Scientist: The target is Immunity protein 40 domain-containing protein, from the Bacteroidota/Chlorobiota group.

Target sequence: MKKELWYLGFLNEKGRALSADYESEEKALSVEDALQAIELLSEEKIAIYGGEILTEADGELVYAHDIWGKEYYYLNWYCDKSDDEERADYLQRSYDKAKEGIVEARKVADRLVKKCYIVLVTEYIHLT

Starting minibinder: MRVSLSWPGHLRLAFFQFDQAVADYRNGEITEEQFRAKVQDLAERVRREDPDADIDFEEYLNQ

Colleague: Every structure and binding effect here is inferred by computation, not observed in an experiment.

Scientist: The first design makes the binder replacements S6P, F16R and Q20F. S6 rests on target Y22, F16 lies against target Y73, N76, W77 and Y78, and Q20 has no stable partner. What happens?

Colleague: Predicted affinity is about the same, so the start remains the working design. P6 keeps target Y22, R16 forms a salt bridge with target E52 and a hydrogen bond to Y73, and F20 meets target Y73, Y74 and Y78. Gains and losses may cancel.

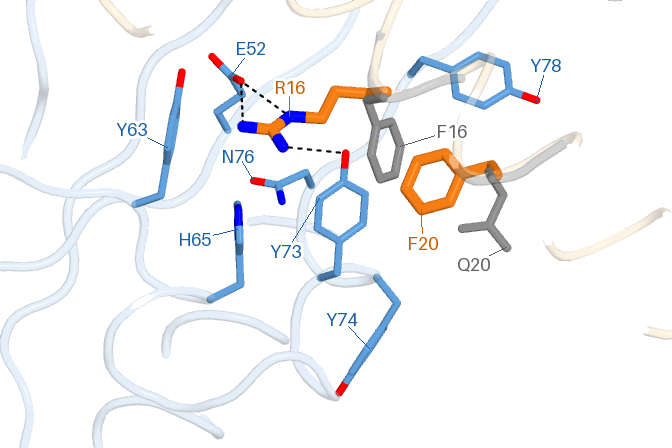
F16R and Q20F near target E52, Y73, Y74 and Y78, with old side chains gray, new ones orange and target residues blue. The close-ups each come from a single predicted structure, whose polar contacts are dashed; the discussion ignores those that don't recur across predictions.

Scientist: In the binder's first helix, G9 hydrogen-bonds through its backbone to target E26. What about G9N?

Colleague: Predicted affinity falls. N9 hydrogen-bonds to E26 and touches target V121, but binder L13 loses target G50. A side chain here probably crowds the helix's close approach.

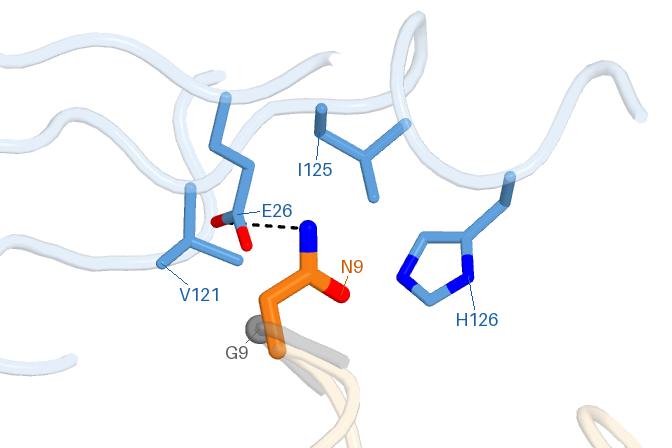
G9N beside target E26 and V121.

Scientist: Next door, binder H10 leans on target I125. How does H10M fare?

Colleague: The modelled interface holds level, and H10 stays. Methionine lies against target Y49 instead, while binder R12 gains a hydrogen bond to target Y63, apparently an even trade.

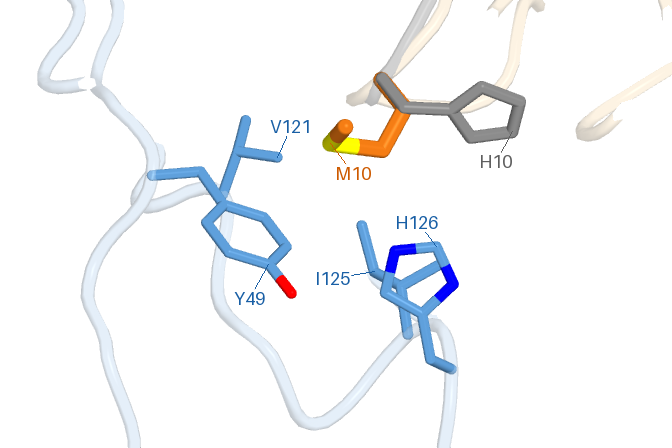
H10M with target Y49 and I125.

Scientist: Now S6T, F16M and E49K. Binder S6 touches target Y22, F16 covers the patch around target Y73, and E49, in the second helix, only grazes target H126.

Colleague: The modelled interface improves, and this becomes the working design. T6 keeps target Y22, and M16 fits against target E52, Y73 and N76. K49 rests on target Y49 and pairs with D80, while binder R2 pairs with target D66. Reversing a negative charge plausibly suits this acidic surface, though no single replacement can take the credit.

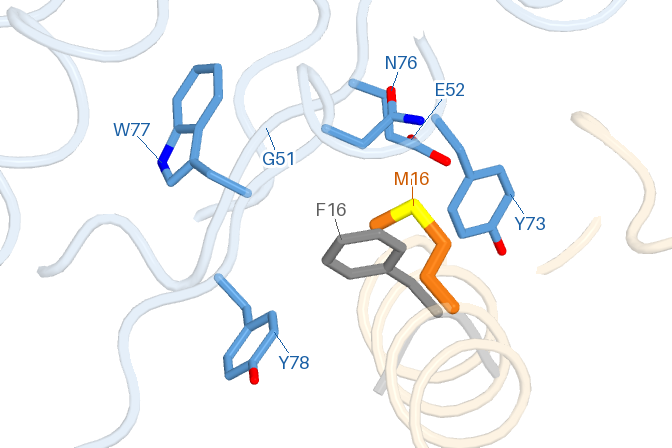
F16M among target E52, Y73, N76, W77 and Y78.

Scientist: What of P8K, G9Y and R45F? Binder P8 brushes target E26, G9 bonds to it, and R45 makes a salt bridge with target D80.

Colleague: Predicted affinity is far lower. The binder cannot be placed reliably, so its new contacts are unknown. Crowding at position 9 and loss of the arginine's charge are both possible causes.

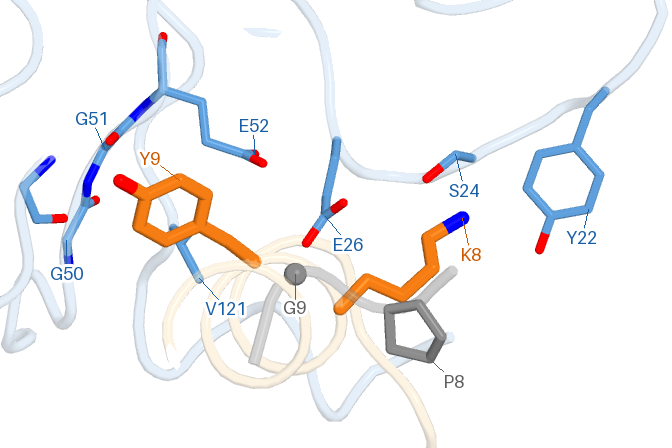
G9Y and P8K laid onto the earlier design's pose, near target Y22, E26 and V121.

Scientist: Binder I55 sits in a loop with no lasting hold on the target. And I55V?

Colleague: Predicted affinity hardly moves, so I55 stays. Valine has no partner either. The salt bridge from binder R45 to target D80 disappears, which the local contacts don't explain.

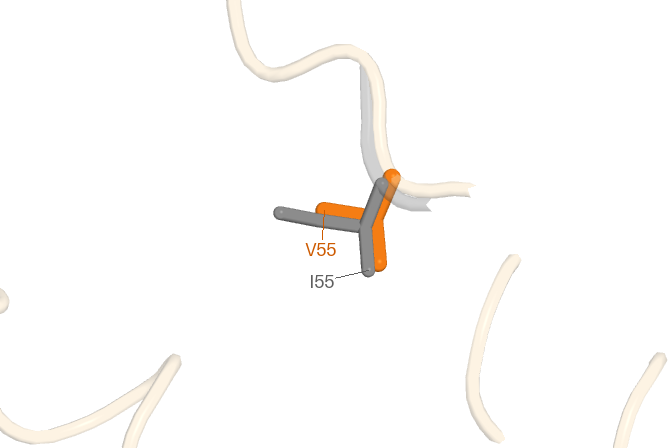
I55V, with no target residue near enough to show.

Scientist: Take W7M, R12H and K49I. Binder W7 skims target E26, R12 forms salt bridges with target E26 and E52, and K49 engages target Y49 and D80.

Colleague: Together they are predicted to diminish binding greatly. M7 still skims E26, H12 touches E52 with neither salt bridge, and I49 moves to target H126. Removing positive charges that face target carboxylates is the likely cost, although the effects aren't separable.

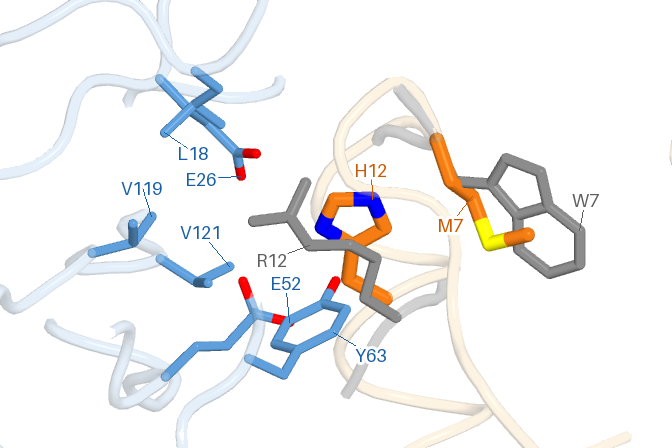
R12H and W7M near target E26 and E52.

Scientist: Suppose we combine R12I and M16Q. Binder R12 holds those same acids, and M16 contacts target E52, Y73 and N76.

Colleague: The modelled interface deteriorates. The binder adopts a different pose, with I12 on target Y78, and Q16 against target Y49, hydrogen-bonding to D80 and the C79 backbone. Arginine's salt bridges may help set the original orientation.

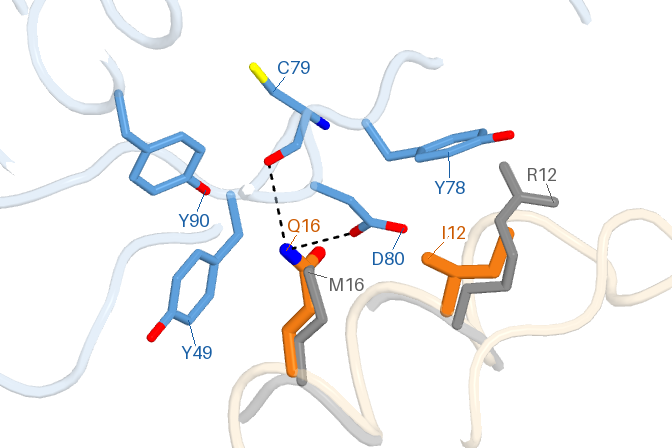
M16Q and R12I near target Y49, Y78, C79 and D80, with the old binder laid onto the new pose.

Scientist: In the binder's opening loop, V3 now scarcely reaches target Y63. What does V3I do?

Colleague: Predicted affinity rises, and I3 joins the working design. Isoleucine settles against Y63, its extra carbon probably closing a gap to the aromatic ring.

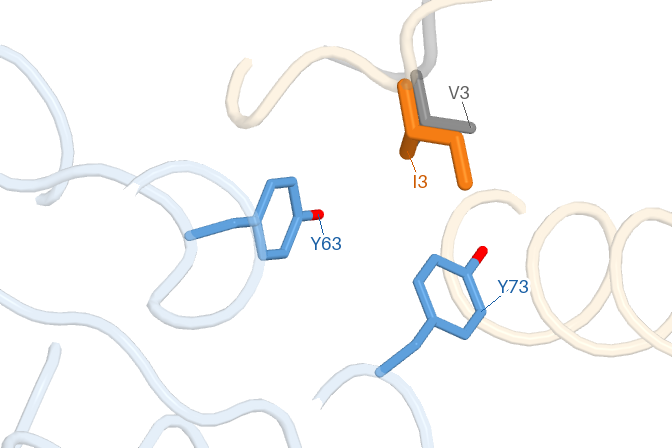
V3I beside target Y63 and Y73.

Scientist: How about T6L with R48Y? Binder T6 lies on target Y22, and R48, in the second helix, pairs with target D83.

Colleague: Predicted affinity is lower. L6 keeps Y22, but Y48 finds no stable partner, and binder K49 comes off target Y49. Losing the D83 salt bridge may contribute, even though binder K38 gains one with target D80.

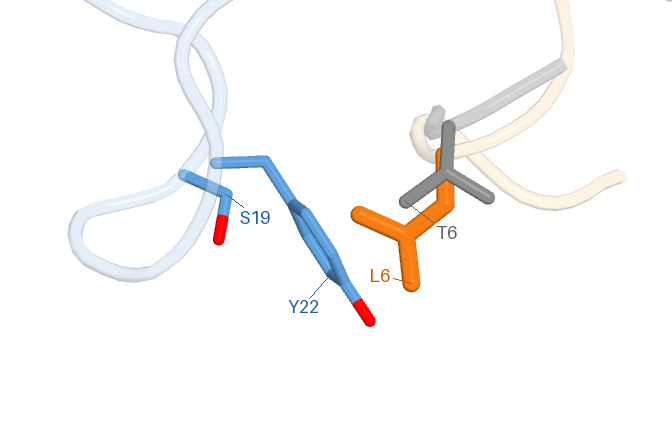
T6L near target S19 and Y22.

Scientist: And T6R with R48M, starting from those same contacts?

Colleague: Predicted affinity is essentially unchanged, so neither is kept. M48 also gives up target D83, but R6 stays on target Y22 and adds a salt bridge to D21. One charge pair may compensate for the other.

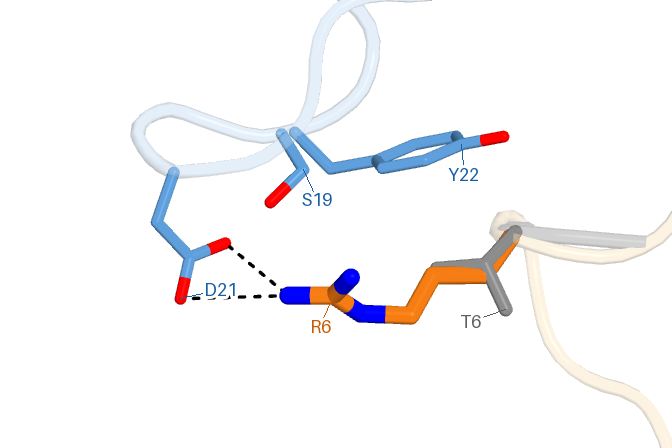
T6R near target D21 and Y22.

Scientist: What about G9Y alone, at the binder glycine whose backbone bonds to target E26?

Colleague: The modelled interface deteriorates sharply. Y9 touches target V121, the pose shifts, and binder L13 leaves target Y49, G50 and V121 for Y78. As with asparagine, there seems to be too little room, and the larger ring disrupts more.

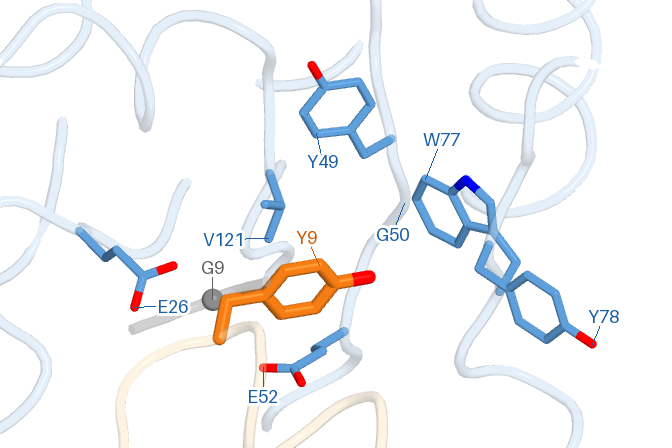
G9Y among target E26, Y49, G50 and V121.

Scientist: Consider L5H and K49L. Binder L5 nestles against target L54 and Y63, and K49 against target Y49.

Colleague: Predicted affinity falls steeply. H5 keeps Y63 and makes a backbone hydrogen bond there, but loses L54. L49 turns to target H126, and binder M16 trades target E52 and Y63 for W77. Polar histidine may suit the hydrophobic patch poorly, but losing lysine could matter too.

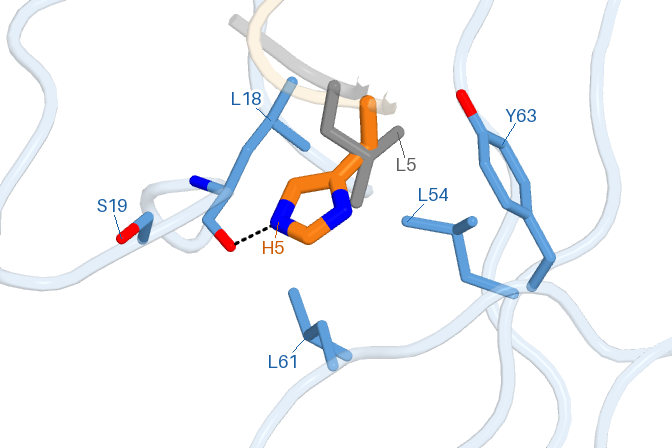
L5H beside target L54, L61 and Y63.

Scientist: Then K49Y by itself, replacing the binder lysine that lies along target Y49?

Colleague: That is predicted to diminish binding. The new tyrosine touches and hydrogen-bonds to target H126, while binder R45 no longer presses against target D80. Like isoleucine and leucine, it abandons the target's Y49, suggesting that lysine's flexible stem and charge fit here better.

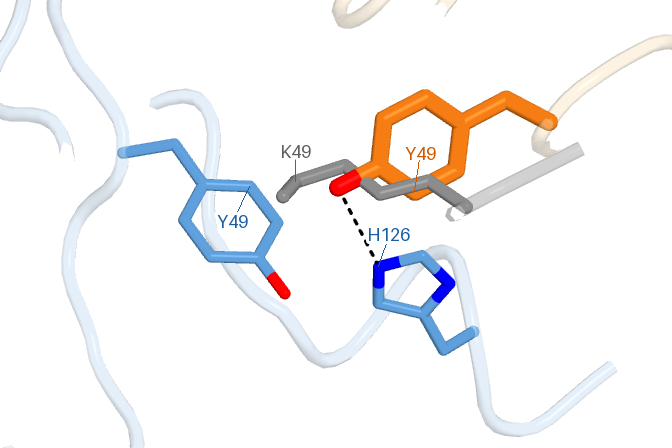
Binder K49Y with the target's Y49 and H126.

Scientist: What comes of W7L and A43K? Binder W7, in the loop, only brushes target E26, and A43, in the second helix, has no regular contact.

Colleague: The pair is predicted to boost binding, and both enter the working design. L7 still only brushes E26 and K43 has no partner, though binder I3 gains a backbone hydrogen bond to target Y63. Their own contacts don't explain the gain; the loop may settle differently, or the added charge may help.

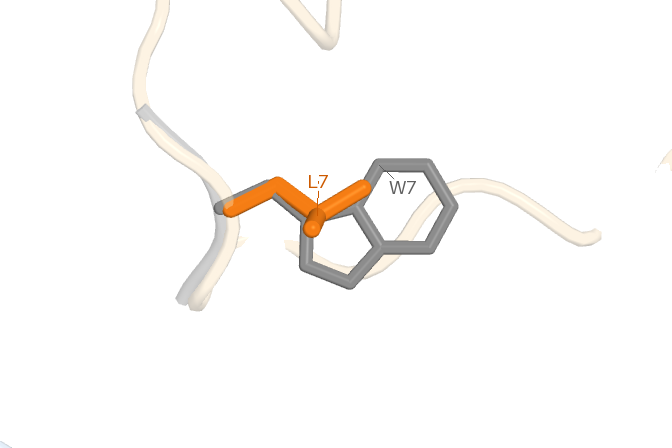
W7L, with no target residue within drawing range.

Scientist: Binder Q20, in the first helix, has no consistent partner. How does Q20R do?

Colleague: Predicted affinity is much the same, so Q20 remains. R20 hydrogen-bonds to the backbone of target N76 and leans on Y78, but binder I3 loses its hydrogen bond to target Y63, perhaps offsetting that.

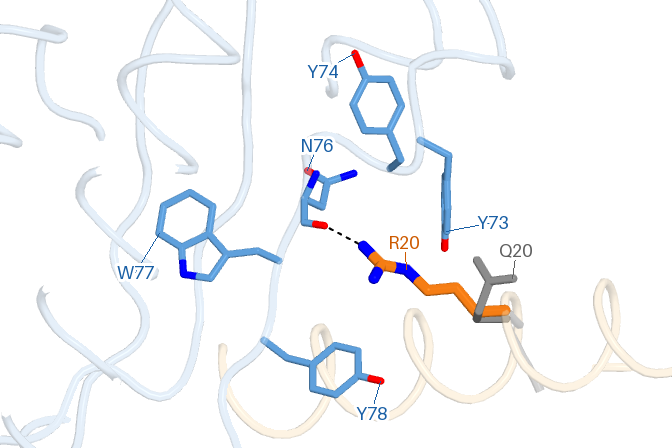
Q20R near target N76 and Y78.

Scientist: Which design comes out best overall?

Colleague: The one carrying V3I, S6T, W7L, F16M, A43K and E49K. Its predicted affinity is far higher than the start's, and its interface is modelled with confidence.

Final sequence: MRISLTLPGHLRLAFMQFDQAVADYRNGEITEEQFRAKVQDLKERVRRKDPDADIDFEEYLNQ

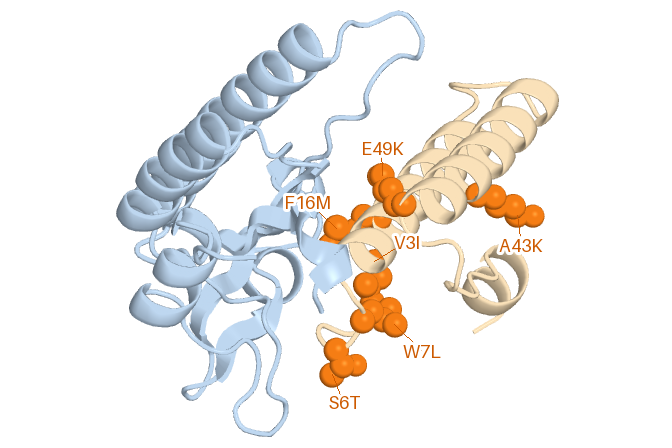
The whole final complex, with the target pale blue, the binder pale orange and side chains that differ from the start as orange spheres.

Scientist: So what does this target want from a binder?

Colleague: The predictions favor hydrophobic side chains against its tyrosines and positive charges facing its acids. In the binder's loop, aliphatic I3 and L5 cover target Y63, with L5 also reaching L54, while T6 rests on target Y22.

In the first helix, they favor glycine at 9, arginine at 12 for target E26 and E52, and L13 seated on target Y49, G50 and V121. Flexible M16 and hydrogen-bonding D19 meet target Y73, while H10 and Q17 touch target I125 and Y78, respectively. In the second helix, basic R45 and K49 pair with target D80, and K49 also lies along target Y49.

They argue against larger residues at binder position 9, uncharged residues at 49 and, from combined replacements only, losing R12 or L5. Extra contacts from binder position 20 bring no clear predicted benefit.